Minibinder design against a bacterial DUF1572 family protein

The target is a bacterial protein of the DUF1572 family.

Target sequence: MVDVAEQLRSECVRRLKESEDRIVKCLGLLSEEQVWRRANAHVVSVGNLVLHLCGNVGQWITSTLGNVPDQRTRDAEFEEQGPLATAELSDRLSRVLISAREVIMQLPPEGFARKWKVQGFEESGTAILLHVVEHMSYHTGQITLHTKLLLDIDTGYYAAKDLNAKG

Starting binder sequence: SRMDEVFGDSPEKYEFAEKVYDRLMNGDRSMSAAEFRAAKAAFMAENGLSEDDYYAFMSDALDALEEEQ

A model of the two together, with the target as the first chain:
Amino acid sequence: MVDVAEQLRSECVRRLKESEDRIVKCLGLLSEEQVWRRANAHVVSVGNLVLHLCGNVGQWITSTLGNVPDQRTRDAEFEEQGPLATAELSDRLSRVLISAREVIMQLPPEGFARKWKVQGFEESGTAILLHVVEHMSYHTGQITLHTKLLLDIDTGYYAAKDLNAKG
Amino acid sequence: SRMDEVFGDSPEKYEFAEKVYDRLMNGDRSMSAAEFRAAKAAFMAENGLSEDDYYAFMSDALDALEEEQ
């Protein structure tokens, strides 16, 4: 018998890890100055985006689904200008994502359909998981674009894979 | 080595970190959710770890295990 809840847990965990690896790769390529650089007054830095992801994941998964007190200050994520070491950003991201993946793997079957209150919204557990995975991927794409624009490089996420393969 | 720096001479820390790694990265479901929560709580108590200490340790531990692969 196929266990859809278990498949959803596994896929969410896998997708979050994939996004984390891509972000960490970009952070390893950028200088600290580049991590905090803003292209203009209307864009935020890569550093801001990493802090924003830590806040979103922490609030939506760890606090909401894991019943940990919500202490997120969203505005602070975008006000930060550094200096904050690149290694510290990576460490914060890693710790929040380990916590989140543990919570996802422990989510009981009823937690997926149940409604939760988060950030002023009412969402099912399934909607929360899809939101967080989608939001991670969205900002991973922004971080990747910033990295490519700043460094004029290929980030090589699929270097060992034939993406032209059929079937 | 990174393994020595993270785990030292603690087979108990290594064994627990391996279980978490397998659960999160390799889809190991030998423990139920309830069993995992109990094992995590016991591990934290035995090692005197706060939640913050646990996740700091686990970040280093999972990185070390991943590099070993």

All structures here are computer models of binder and target together, and every binding outcome is a prediction rather than a measurement.

Valine in place of Met25, in the binder's second helix, is predicted to bind better than the start. Methionine rests against the target's Lys17, whereas valine only grazes the target's Arg101, and the binder's Leu24 gains contact with the target's Glu102. The shorter side chain may let its neighbor settle in. This variant becomes the running best.

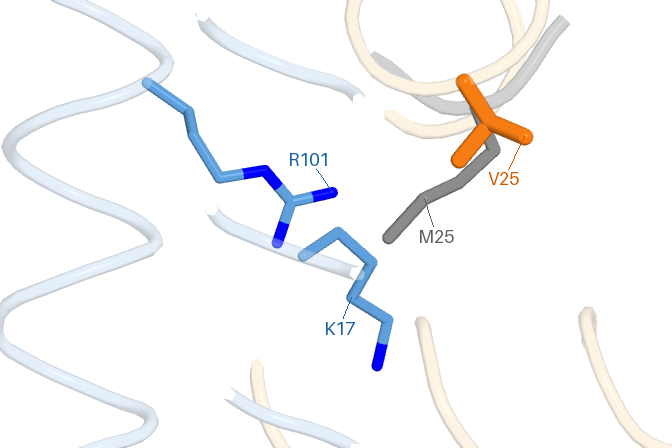
Valine in place of Met25 near the target's Lys17 and Arg101, with the old side chain gray, the new one orange and target residues blue. Here and below, any dashes link polar atoms that lie close in one sampled model; the text counts only contacts that most of the models share.

Valine in place of Tyr54, in the binder's fourth helix, ranks far worse than the running best. Tyrosine lies against the target's Glu102 and hydrogen-bonds to it. Valine has neither the reach nor the hydroxyl, which may be why this variant cannot be placed reliably on the target.

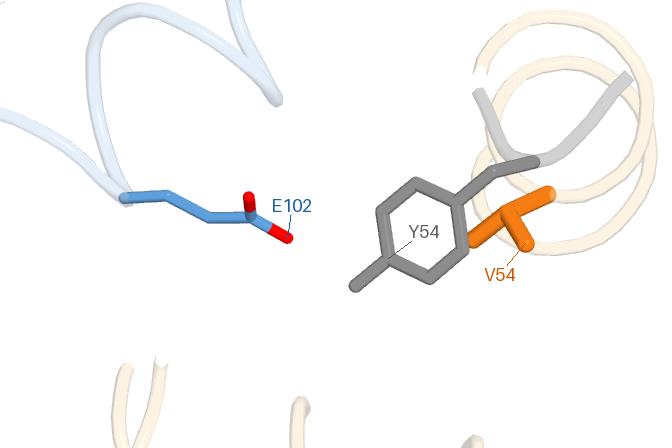
Valine in place of Tyr54, laid onto the earlier pose beside the target's Glu102.

Leucine in place of Lys13, together with lysine in place of Arg37, is computed to be favorable. Position 13, in the second helix, makes no lasting target contact either way. In the third helix, Arg37's hydrogen bond to the target's Gln106 gives way to a faint touch. Meanwhile the binder's Leu24 gains contact with the target's Ile98 and a backbone hydrogen bond to Arg101, and Val25 meets the target's Lys17. Neither replacement can be credited alone, and both are carried forward.

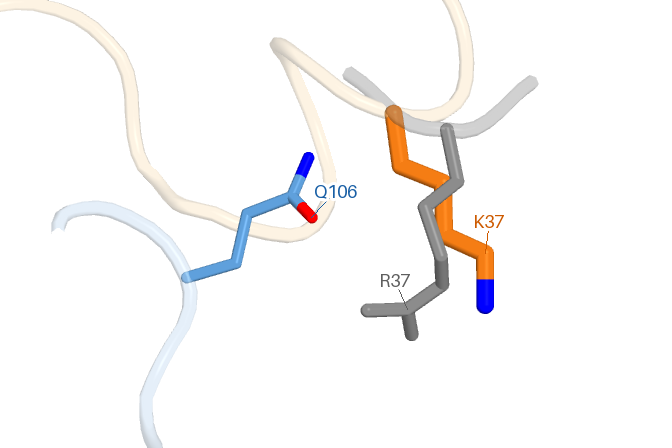
Lysine in place of Arg37, with the target's Gln106.

With isoleucine in place of Ala33, in the third helix, the design is a poorer predicted binder. Both side chains sit against the target's Gln106, but the binder's Val25 and Tyr55 lose their packing with the target's Lys17 and Glu102, respectively. The added bulk may nudge the binder out of position, and alanine stays.

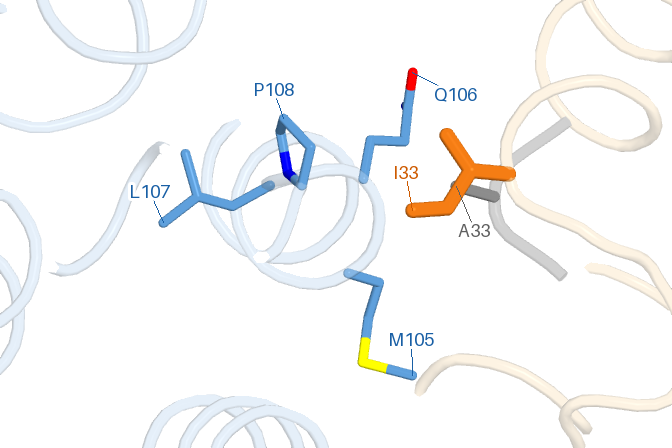
Isoleucine in place of Ala33, with the target's Met105, Gln106, Leu107 and Pro108.

Lysine in place of Ser59, in the fourth helix, is predicted to bind worse. Serine hydrogen-bonds to the target's Ser94, while lysine lies along Ser94 and Asp91 and forms a salt bridge with the latter. The binder's Leu24 also loses its Ile98 contact and its backbone bond to Arg101. The new charge pair apparently does not repay these losses, so serine is kept.

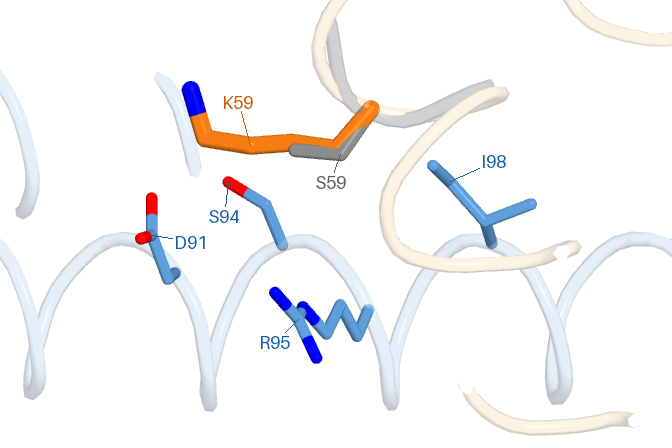
Lysine in place of Ser59, with the target's Asp91, Ser94, Arg95 and Ile98.

Aspartate in place of Lys40 and isoleucine in place of Tyr55 are together computed to be strongly unfavorable. Lys40, in the third helix, forms a salt bridge with the target's Glu102. Tyr55, in the fourth, hydrogen-bonds to that glutamate and covers Arg95, Ile98 and Ser99. The variant adopts a different pose, with Asp40 making no stable contact and Ile55 meeting the target's Arg37, Ala39 and Ile153. Charge repulsion and loss of the ring could both contribute, and neither replacement is kept.

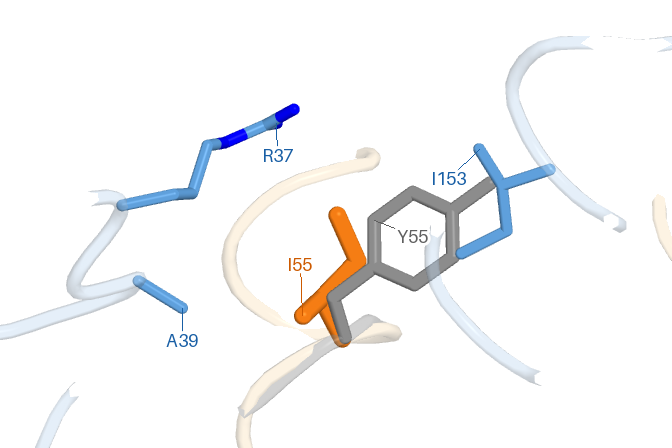
Isoleucine in place of Tyr55, with the old binder laid onto the new pose by the target's Arg37, Ala39 and Ile153.

A variant with glutamate in place of Asp52 and tryptophan in place of Leu62, both in the fourth helix, is expected to be a much weaker binder. Asp52 has no regular partner on the target, while Leu62 makes a hydrophobic contact with the target's Ile98. No dependable pose emerges, and the pair is dropped. Crowding by tryptophan is plausible, though its effect is not isolated.

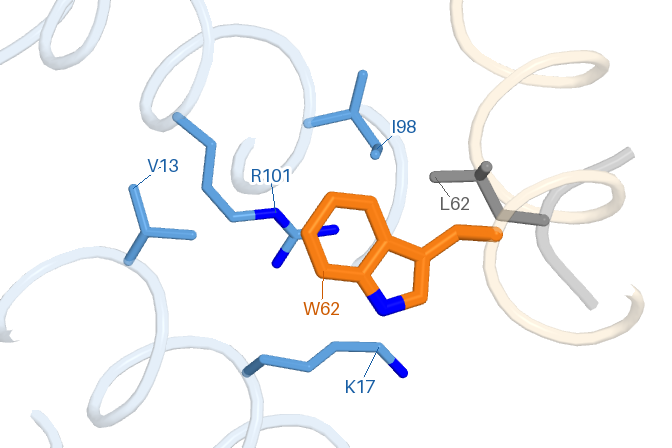
Tryptophan in place of Leu62, with the target's Val13, Lys17, Ile98 and Arg101.

Isoleucine in place of Tyr54, combined with alanine in place of Tyr55, ranks far worse. This removes both tyrosine hydroxyls that bond to the target's Glu102, along with the ring covering Arg95, Ile98 and Ser99. The model cannot settle on a placement, and the tyrosines stay.

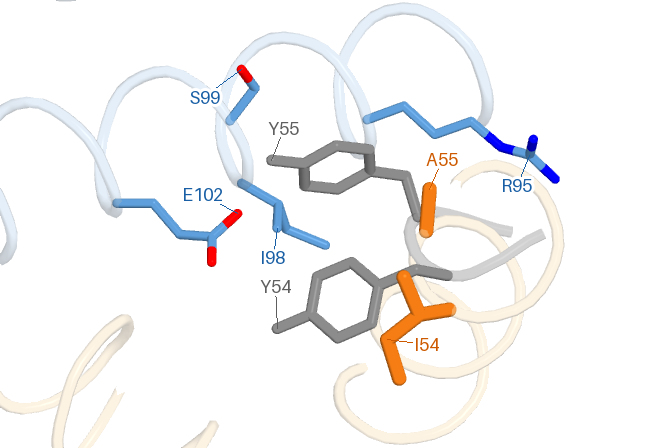
Isoleucine in place of Tyr54 and alanine in place of Tyr55, with the target's Arg95, Ile98, Ser99 and Glu102.

Histidine in place of Tyr54 is predicted to bind much worse. It is aromatic and can donate a hydrogen bond, yet the pose is again uncertain. Together with the valine result, this suggests that the target's Glu102 calls for tyrosine's full length and terminal hydroxyl. The running best is unchanged.

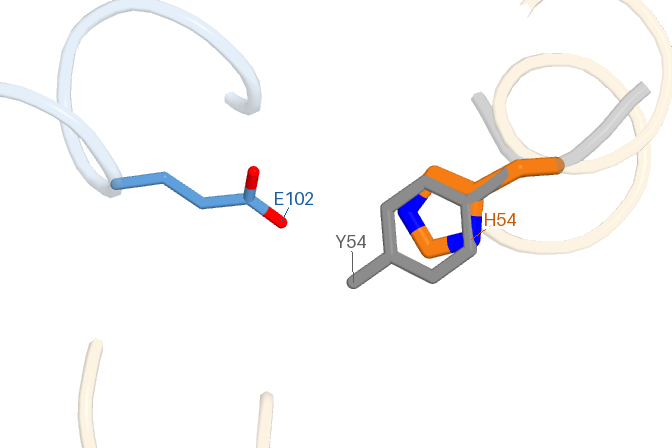
Histidine in place of Tyr54, laid onto the earlier pose beside the target's Glu102.

Isoleucine in place of Phe36, in the third helix, makes a far poorer predicted binder. The phenyl ring lies against the target's Glu102, but isoleucine only brushes Gln106. The binder's Arg23 loses the target's Met105, and Leu24 loses Ile98 and its backbone bond to Arg101. A branched aliphatic group seems unable to stand in for the broad ring, which is retained.

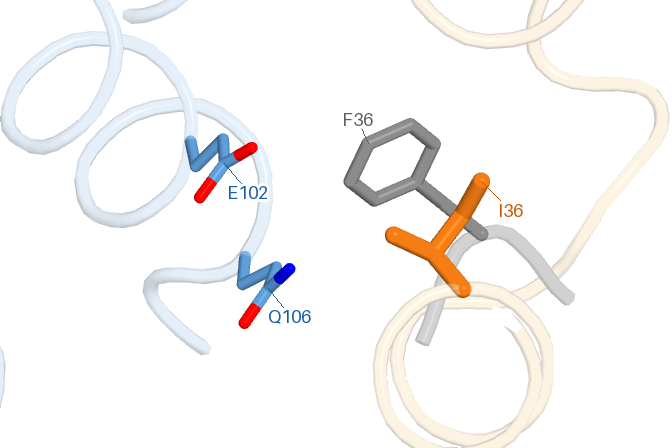
Isoleucine in place of Phe36, with the target's Glu102 and Gln106.

Glutamine in place of Ser59 ranks far worse. It touches the target's Ser94 and Asp91, trading serine's hydrogen bond to the former for one to the latter, while the binder's Tyr54 stops packing against the target's Glu102. As with lysine, a longer side chain seems to disturb the fit elsewhere, and it is not adopted.

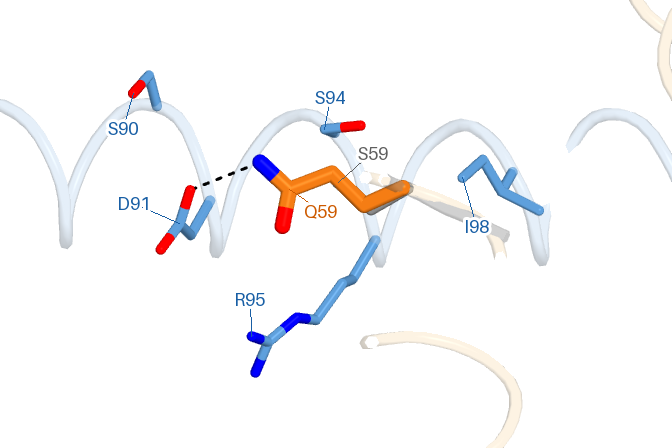
Glutamine in place of Ser59, with the target's Ser90, Asp91, Ser94, Arg95 and Ile98.

Methionine in place of Leu24, in the second helix, is computed to be highly unfavorable. Leucine nestles among the target's Ile98, Arg101 and Glu102, with its backbone bonded to Arg101. Methionine is also hydrophobic but yields no trustworthy pose, so leucine's branched shape probably matters. Leucine remains.

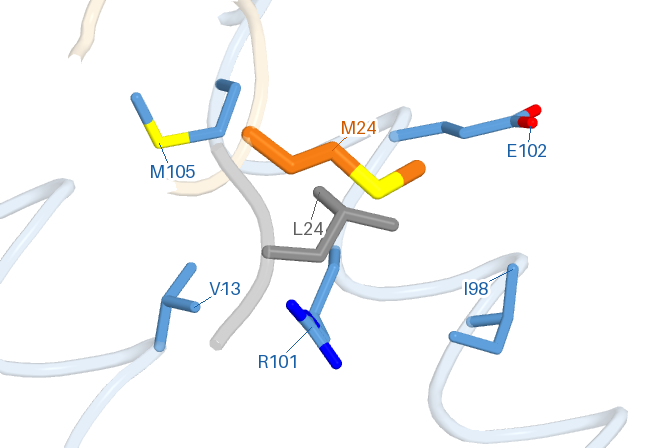
Methionine in place of Leu24, with the target's Val13, Ile98, Arg101, Glu102 and Met105.

With isoleucine in place of Phe36 and arginine in place of Tyr55, the design is expected to be a far weaker binder. Both rings normally contact the target's Glu102, and without them the placement is unresolved. Arginine could in principle pair with that glutamate, but it does not rescue the isoleucine, already costly alone. Both are set aside.

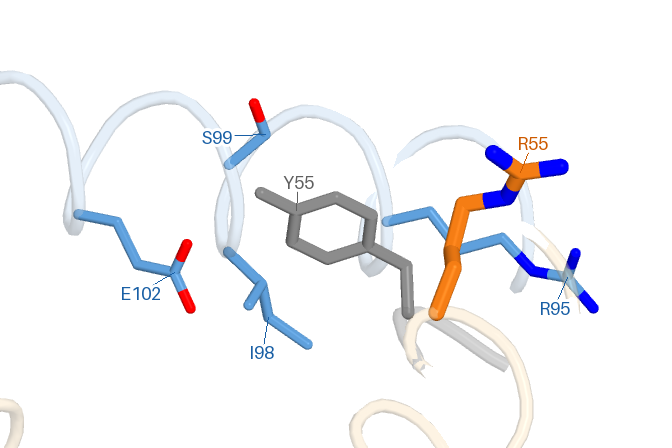
Arginine in place of Tyr55, laid onto the earlier pose by the target's Arg95, Ile98, Ser99 and Glu102.

Asparagine in place of Phe36 is predicted to bind much worse. Like isoleucine, it gives up the target's Glu102 for a glancing contact with Gln106, and the same Arg23 and Leu24 contacts disappear. The pose shifts, and the binder's Asp52 gains a salt bridge with the target's Arg95. Polar and nonpolar substitutes both fall short, pointing to the ring's size and shape, so phenylalanine stays.

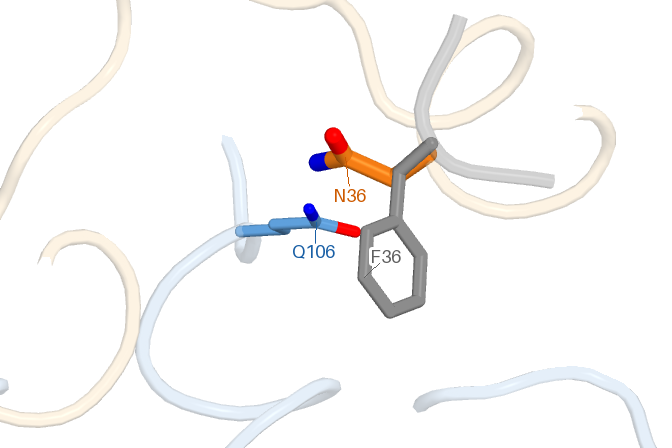
Asparagine in place of Phe36, with the old binder laid onto the new pose near the target's Gln106.

Tyrosine in place of Gly27, in the loop after the second helix, ranks better. Glycine offers only a backbone hydrogen bond to the target's Ser10, whereas tyrosine lays a ring over Ser10 and Val13. Covering this surface seems to outweigh the loss of that bond and of the same Arg23 and Leu24 contacts. This is the new running best.

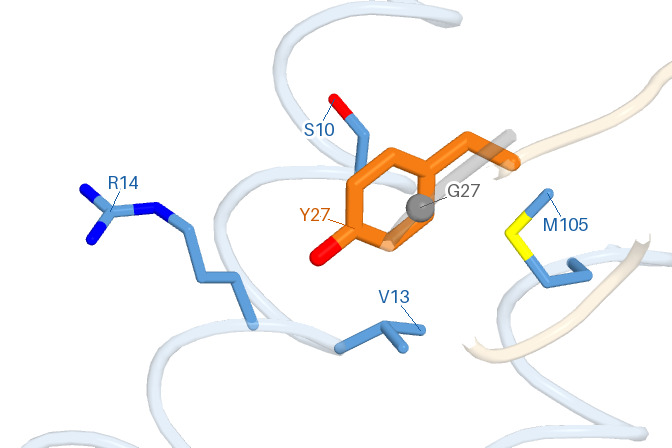
Tyrosine in place of Gly27, with the target's Ser10, Val13, Arg14 and Met105.

Phenylalanine in place of Tyr27 is expected to be a stronger binder still. The ring keeps the target's Ser10 and Val13 and now also reaches Arg14 and Met105. Without the hydroxyl, it presumably fits more snugly against the nonpolar parts of these side chains. Phenylalanine is carried forward.

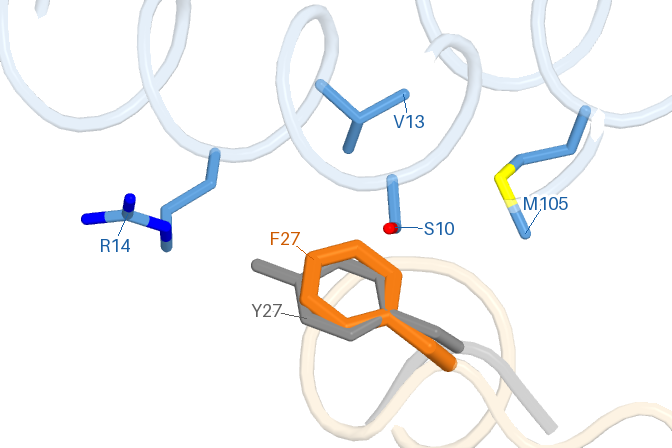
Phenylalanine in place of Tyr27, with the target's Ser10, Val13, Arg14 and Met105.

Arginine in place of Ser59 is computed to be unfavorable. Like lysine, it lies along the target's Ser94 and Asp91 and forms a salt bridge with Asp91, but gives up the hydrogen bond to Ser94. Every longer residue tried here loses that bond, which may explain the preference for serine. The running best stands.

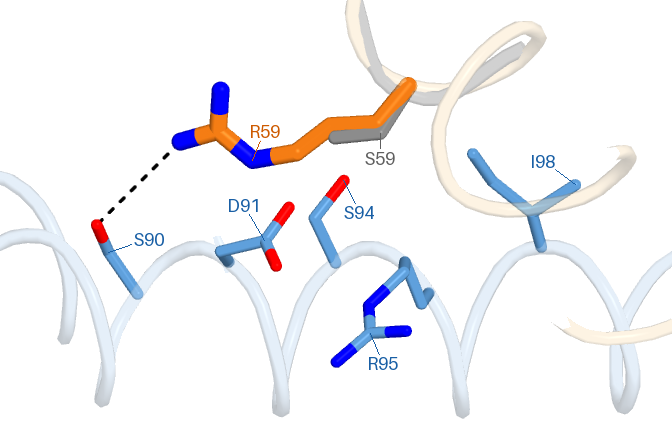
Arginine in place of Ser59, with the target's Ser90, Asp91, Ser94, Arg95 and Ile98.

The best design overall carries Leu13, Val25, Phe27 and Lys37. It is predicted to bind far better than the start, with a confidently modeled interface.

Final binder sequence: SRMDEVFGDSPELYEFAEKVYDRLVNFDRSMSAAEFKAAKAAFMAENGLSEDDYYAFMSDALDALEEEQ

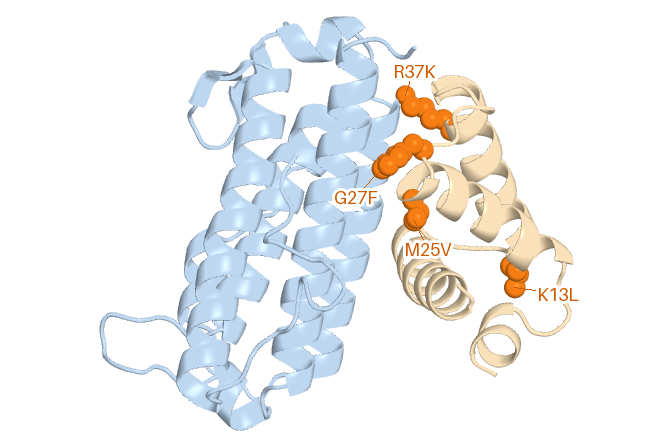
The final complex, with the target pale blue, the binder pale orange and side chains that differ from the start as orange spheres.

The predictions favor a binder that surrounds the target's Glu102, with tyrosines at 54 and 55 donating hydrogen bonds, phenylalanine at 36 lying against it and lysine at 40 supplying the opposite charge. They also favor leucine at 24 against the target's Arg101 and Glu102, and a nonpolar ring at 27 over Ser10, Val13, Arg14 and Met105. The binder's Met58 and Leu62 cover the target's Ile98, though neither is tested alone. Smaller side chains do better at 25 (valine), at 33 (alanine, by the target's Gln106) and at 59 (serine, bonded to the target's Ser94). The models argue against removing the rings around Glu102, swapping Leu24 for methionine, adding bulk at 33, or lengthening position 59 to reach the target's Asp91.